# A nanobody against a Streptomyces lactose phosphotransferase system repressor

The target, the lactose phosphotransferase system repressor of an unclassified Streptomyces, or possibly one domain of it: MPRAQRTPGRGLPCEERRELIAGTVRTKGRVRVADLVRELGVSRMTIHRDLQHLDARGLVRRIRSGADSVDPVGPPDPVGPVDPTASTAPAA

The starting binder, a nanobody: QVQLQESGGGLVQAGGSLRLSCAASGRTSDILAMGWFRQAPGTEREFVAAIFRRNGNTYYADSVKGRFTISIDKAKNTVYLQMNSLKPEDTAVYYCAAYSLDSPTGLKTYWGQGTQVTVSS

Backbone model:
């Protein structure tokens, strides 16, 4: 790996990664697996497990290629002390 | 766009301390979290510590727990890594990272240039 900053973290704690994902979904309404793999530097399987974990706790709603916020027009369930985000763009 | 500038690296004896700083500039209002990674020659870049801006939640690699402390000054958009009880194994280039929601596609990771930390025995 070059000294350049192309690959994000190795050894990123699972709990931090999940908090990043939940925060992104809350703010943007949707995330895609491909974007998370690229930006977090982990496998697709790891991201799918994270999304399954978050979905099971009601923090995101899994979709084919990622996750949506759990309430398309209402506030999502909180993920602890992260910024709650109401979805403004329901799934089409 | 976020620009990150690290400082505070240098040469220190084992058992010593250093404090790294990373100042964020540009579109900093969308930064969700900031952190530090490090890379020694011939190794992969590895996670060190992270802090979430809004709630102050922190995360550490097991190898640095109890020795390193991450903190943030939100007003200055600056994250600090206080490194105590340094060991030769901590020798690496330390990179600041910011996880931002300023991209239309969601999460975007920004990196600093890196600052060298060398711990001599």
């Amino acid at each position: 790996m070059p000294r350049a900053q192309r690959t994000p973290g190795r050894g990123l704690p699972c709990e931090e990664r999940r908090e990043l994902i939940a925060g992104t979904v809350r703010t943007k309404g949707r995330v895609r697996v491909a974007d998370l793999v690229r930006e977090l530097g982990v496998s697709r399987m790891t991201i799918h497990r994270d999304l399954q974990h978050l979905d099971a706790r009601g923090l995101v709603r899994r979709i084919r290629s990622g996750a949506d916020s759990v309430d398309p027009v209402g506030p999502p369930d909180p993920v602890g002390p992260v910024d709650p985000t109401a979805s403004t763009a329901p799934a089409a | 766009q976020v620009q990150l500038q690290e400082s505070g690296g240098g040469l220190v004896q084992a058992g010593g301390s250093l404090r790294l700083s990373c100042a964020a500039s540009g579109r900093t209002s969308d930064i969700l979290a900031m952190g530090w990674f490090r890379q020694a020659p011939g190794t992969e870049r590895e996670f060190v510590a992270a802090i979430f801006r809004r709630n102050g939640n922190t995360y550490y690699a097991d190898s640095v727990k109890g020795r390193f402390t991450i903190s943030i000054d939100k007003a200055k958009n600056t994250v600090y890594l206080q490194m105590n009880s340094l060991k030769p194994e901590d020798t690496a280039v330390y990179y600041c990272a910011a996880y931002s929601l300023d991209s239309p596609t969601g999460l975007k990771t920004y990196w600093g240039q890196g600052t060298q930390v060398t711990v001599s025995s």

The site spans helical stretches of the target at E15–K28 and D35–L40, with loops at G9–P13 and R30–R32. Charged side chains surround a hydrophobic patch formed by its L20 and L40. The binder's CDR2 faces target E16, E19 and L20, its framework F47 lies against target L12 and P13, and CDR3 runs from target T24 and K28 to E39 and L40.

Numbering is sequential along each chain and follows no antibody scheme. Every structure and binding effect here is a model's prediction, and none is an experimental finding. Each step makes replacements in the incumbent, the best binder so far, and is compared with it.

## CDR2 and the helix bearing E19

F52M comes out ahead in the prediction and gives a new incumbent. The phenylalanine rests on target E16, E19 and L20; methionine keeps E19 and L20, while both it and binder F47 lose touch with E16. The gain comes without added contacts, so perhaps a flexible hydrophobic chain fits this partly acidic surface more comfortably than a rigid ring.

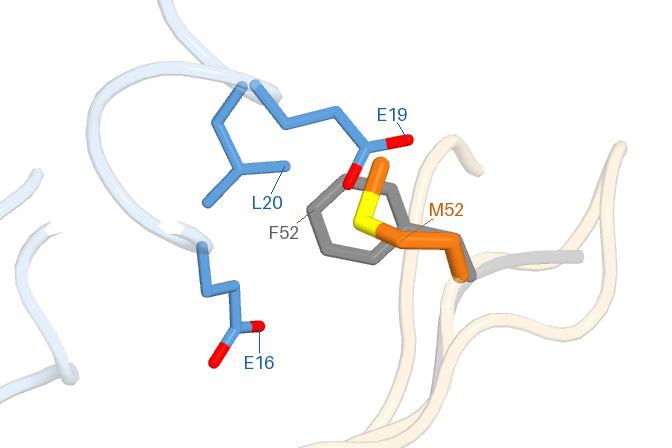
F52M beside target E16, E19 and L20, with the old binder laid onto the new pose, the old side chain gray, the new one orange and target residues blue. Here and below, any dashes link polar atoms that lie close in one sampled model; the discussion ignores those that don't recur across predictions.

## CDR3 and the surface from K28 to E39

T105I+G106Y falls far behind in the prediction. Binder T105 only grazes target D35 and R38, and isoleucine does no more with R38 and E39. Tyrosine leans on target K28, which glycine hardly reaches. A hydrophobic group beside charged residues may be a liability, though either replacement could be costly.

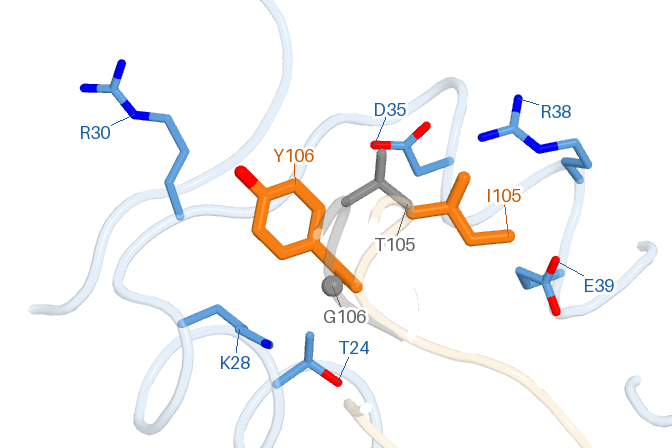
T105I+G106Y with target T24, K28, R30, D35, R38 and E39.

G106Y alone is also inferior by the score, though less severely, which suggests that isoleucine adds to the previous loss. The ring now lies against target K28, R30 and V31. Broader contact does not explain a decline; giving up glycine's backbone freedom may carry a price.

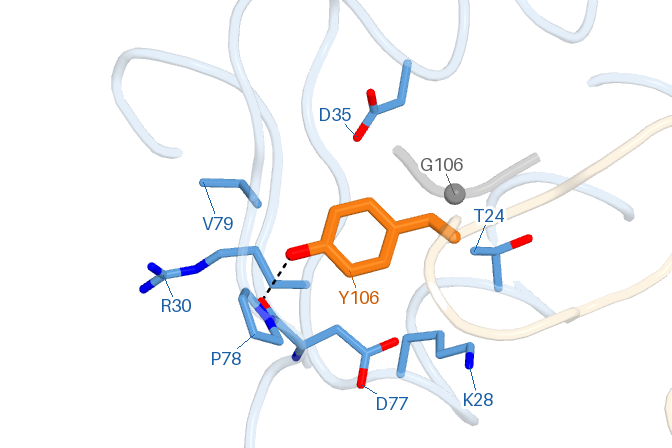
G106Y with target T24, K28, R30, D35 and D77–V79.

S103D+G106Y is predicted to be advantageous, and both replacements join the incumbent. Where serine only skims target K28, aspartate forms a salt bridge, and the tyrosine extends across target K28, R30, V31 and R32. Binder T105 settles on target D35 and binder K108 on target E39, although binder L101 loses its backbone hydrogen bond to K28. Only the aspartate distinguishes this from the previous variant, so it makes the difference when tyrosine is present, plausibly by anchoring the loop.

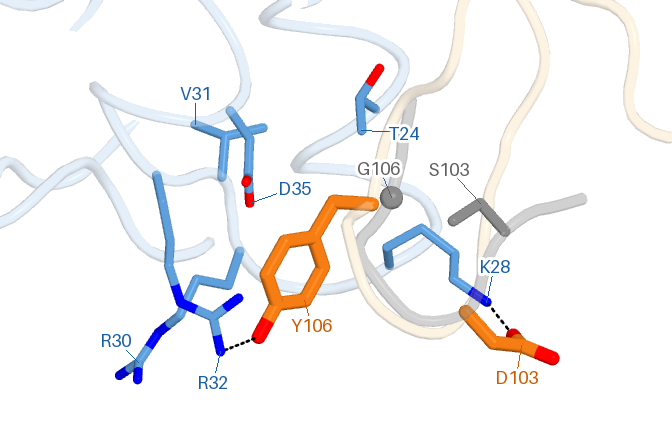
S103D+G106Y with target T24, K28, R30, V31, R32 and D35.

For K108R, the predicted effect is strongly negative. The charge is unchanged, but arginine scarcely meets target E39, against which lysine packs. Binder T105 also leaves target D35, and binder Y106 leaves target R30 and V31. In this version of the loop, the bulkier head group appears to unsettle its neighbours.

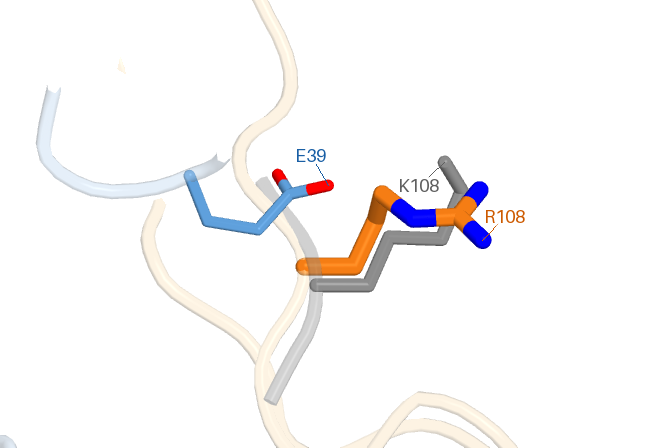
K108R beside target E39.

D103E+Y106R comes out well behind in the prediction. Glutamate preserves the salt bridge to target K28. Arginine touches K28 and hydrogen-bonds to the target backbone at K28 and R30, but lacks the ring's broad coverage, and binder F37 and K108 lose contacts too. Placing a positive charge among basic residues is a likely cost, although the longer acid may contribute.

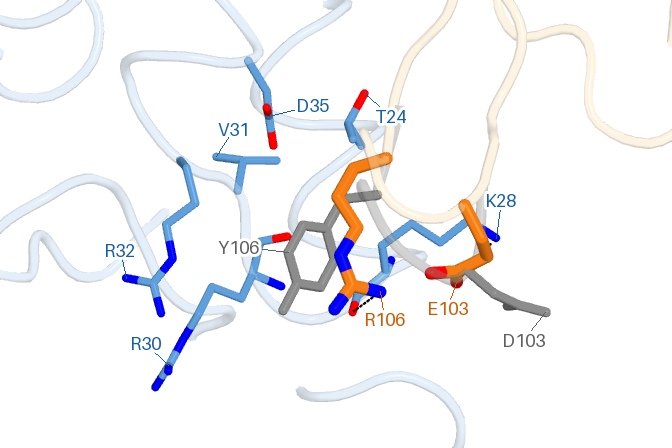
D103E+Y106R with target T24, K28, R30, V31, R32 and D35.

Y106V+L107F is predicted to be severely damaging. The model cannot place this binder with confidence, so there are no new contacts to interpret. The pair shrinks the side chain covering target K28 and R30–R32 while enlarging the one on target L40.

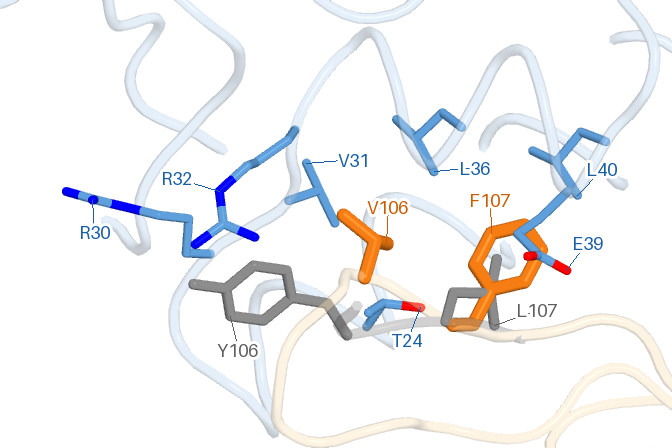
Y106V+L107F laid onto the earlier design's pose, with target T24, R30, V31, R32, L36, E39 and L40.

L107F by itself is inferior by the score, but less so, implying that valine deepens the previous loss. Leucine contacts target L40, whereas phenylalanine also reaches L20, T24, L36 and E39. Meanwhile binder T105 slips off target D35 and binder Y106 off target V31. The ring may fill this patch at the expense of the rest of the loop.

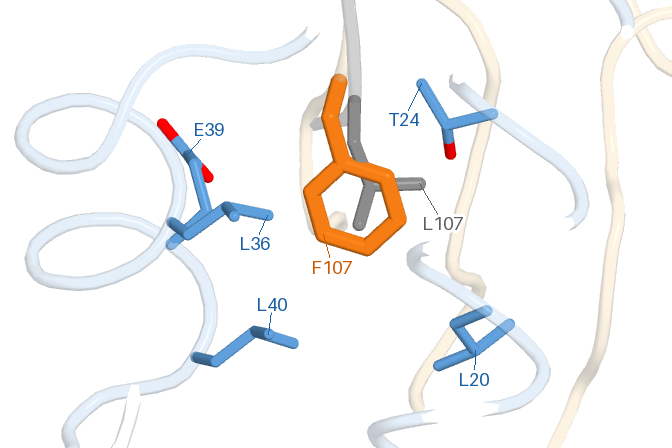
L107F among target L20, T24, L36, E39 and L40.

P104W+Y106L is predicted to be tolerated, finishing about level, and the incumbent stays. Tryptophan keeps proline's hydrogen bond to target R32, which runs through the binder's backbone and may explain why so different a residue fits. Leucine covers target K28, R30 and R32 but misses V31. Binder F47 gains a backbone hydrogen bond with target R10, while binder T105 loses target D35. In this pairing, at least, position 106 need not be aromatic.

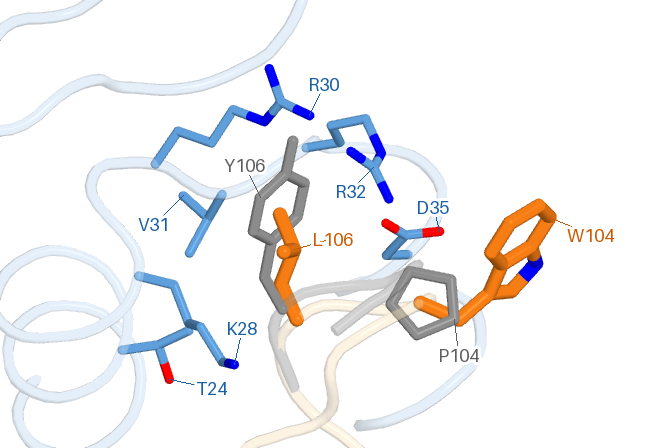
P104W+Y106L with target T24, K28, R30, V31, R32 and D35.

D102V+Y106G is far inferior by the score. Aspartate and valine at 102 both make only glancing contact with target K28. Glycine gives up the tyrosine's packing on target K28 and R30–R32, the most visible loss. Since glycine outperforms tyrosine when 103 is serine, either the surrounding sequence changes that preference or valine has a cost the contacts do not reveal.

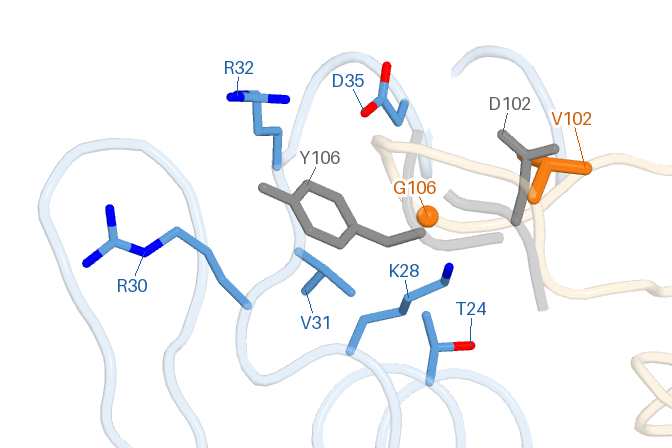
D102V+Y106G with target T24, K28, R30, V31, R32 and D35.

## CDR2 and CDR3 along both helices

The predicted effect of M52F+K108R is heavily negative. In this incumbent methionine touches target E16, E19 and L20, as does the restored phenylalanine, and arginine keeps lysine's contact with target E39. Binder F47 and Y59 gain packing on target E16 and E19, respectively, while binder Y106 loses target R32. These shifts hardly explain the drop, but it agrees with the earlier single replacements at both positions.

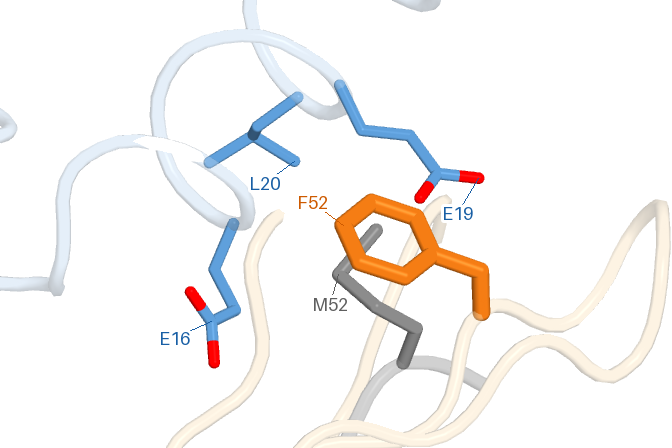
M52F beside target E16, E19 and L20.

A50D+Y106M is predicted to be very damaging. The small CDR2 alanine lies just within reach of target E16, so aspartate presses one negative charge against another. Methionine at 106 abandons target K28 and R30–R32 for D35, which binder T105 vacates. Repulsion and lost packing are both credible causes.

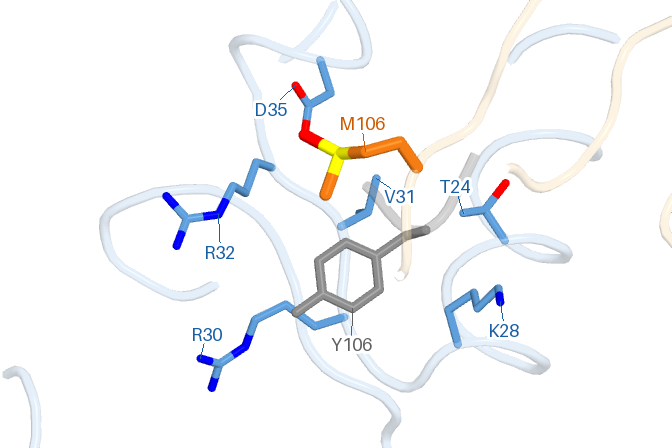
Y106M with target T24, K28, R30, V31, R32 and D35.

D103S+L107M ends up a long way behind in the prediction. Serine trades the salt bridge with target K28 for a backbone hydrogen bond, and methionine adds target L20 to leucine's contact with L40. Binder L101 likewise regains a backbone bond to K28 but stops packing on it, and binder F37 and Y99 lose target G11 and L12. The result fits the earlier evidence that tyrosine at 106 benefits from aspartate at 103, though methionine's share is unknown.

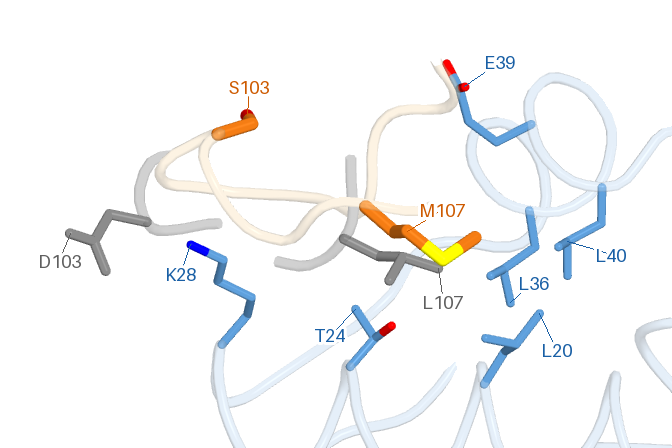
D103S+L107M with target L20, T24, K28, L36, E39 and L40.

M52L+L107D is greatly inferior by the score, and no reliable pose emerges. Leucine keeps position 52 hydrophobic, whereas aspartate puts a charge where binder L107 meets target L40, close to the acidic E39. That makes aspartate the likelier culprit, on chemical grounds alone.

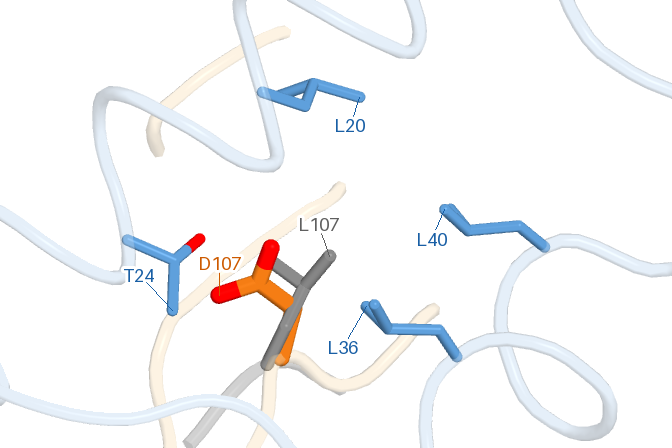
L107D laid onto the earlier design's pose, with target L20, T24, L36 and L40.

## The CDR3 contacts at T24, K28 and E39

L101Q has a large negative predicted effect. Leucine rests on target T24, T27 and K28. Glutamine keeps the latter two and hydrogen-bonds to T27, but loses T24, while binder Y106 parts from target V31 and binder K108 from target E39. The polar bond apparently cannot make up for a hydrophobic support under the loop.

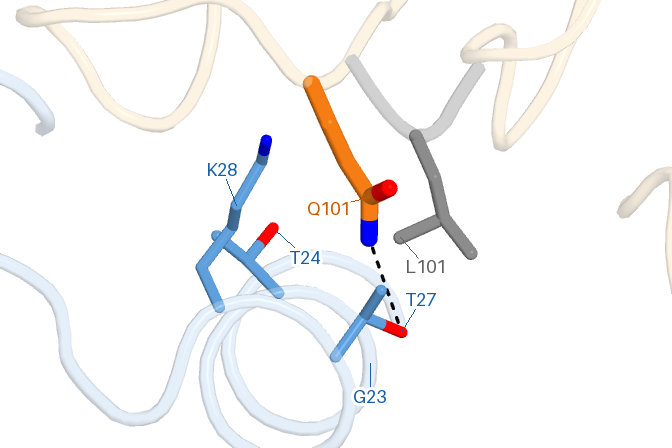
L101Q with target G23, T24, T27 and K28.

D102T+D103K is predicted to do substantial damage. Position 102 stays at the fringe of target K28, but lysine at 103 removes the salt bridge and offers K28 a like charge. Binder K108 also loses target E39. New framework contacts with target R10, including a salt bridge from binder E46, do not compensate. The charge reversal is the probable cause, although removing D102 may matter too.

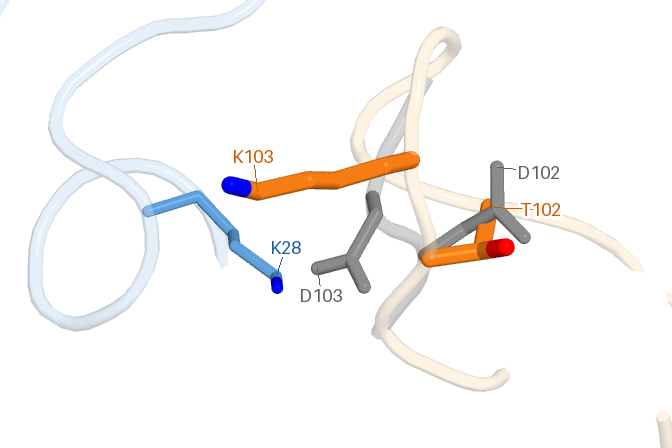
D102T+D103K beside target K28.

P104E+K108R comes out ahead in the prediction, and both replacements are kept. Glutamate retains the backbone hydrogen bond to target R32, arginine packs on target E39 as lysine does, and binder L107 gains target T24. Because K108R alone fares so badly, glutamate evidently changes how it is accommodated. A freer backbone or an acid near the basic R30–R32 loop could be responsible, but no new salt bridge appears, and P104E is never tested alone.

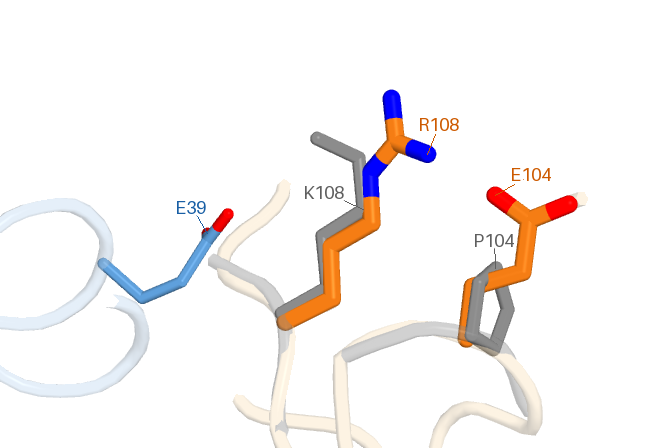
P104E+K108R with target E39.

## The whole interface

The best design overall carries F52M+S103D+P104E+G106Y+K108R. It is far superior to the start by the score, with a confidently predicted interface.

Its sequence: QVQLQESGGGLVQAGGSLRLSCAASGRTSDILAMGWFRQAPGTEREFVAAIMRRNGNTYYADSVKGRFTISIDKAKNTVYLQMNSLKPEDTAVYYCAAYSLDDETYLRTYWGQGTQVTVSS

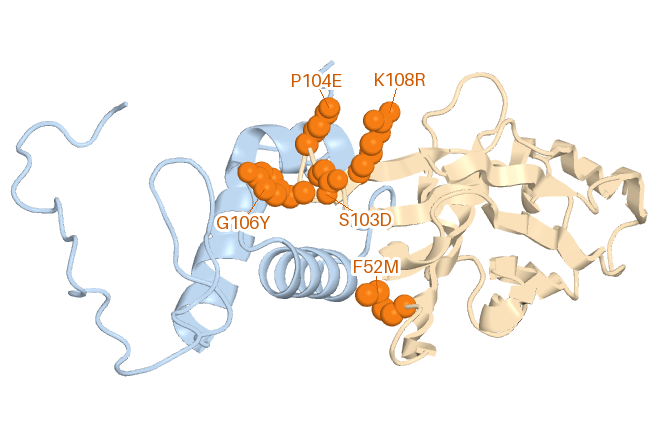
The final complex, with the target pale blue, the binder pale orange and side chains that differ from the start as orange spheres.

The predictions favor a CDR3 that combines hydrophobic support with an acid facing target K28. On the binder, that means leucine at 101 against target T24, T27 and K28, aspartate at 103 for the salt bridge, and leucine at 107 on target T24 and L40. Tyrosine at 106 covers target K28 and R30–R32, but is favored only alongside D103; leucine there is tolerated together with W104. Position 104 binds through its backbone and allows more variety, and arginine at 108 is favored only with E104.

In CDR2, methionine is preferred to phenylalanine at 52, over target E19 and L20. Several unvaried binder residues complete the modelled interface: N55 and Y59 hydrogen-bond to target E19, T109 to target E39, Y99 lies on the target's leucines, and the framework holds the loop from target R10 to P13.

The predictions argue against glutamine at 101 and phenylalanine at 107. Paired replacements also caution against isoleucine at 105, positive charges at 103 or 106, and acids at 50 or 107. Extra contacts at one position are a poor guide when they pull the rest of CDR3 off the target.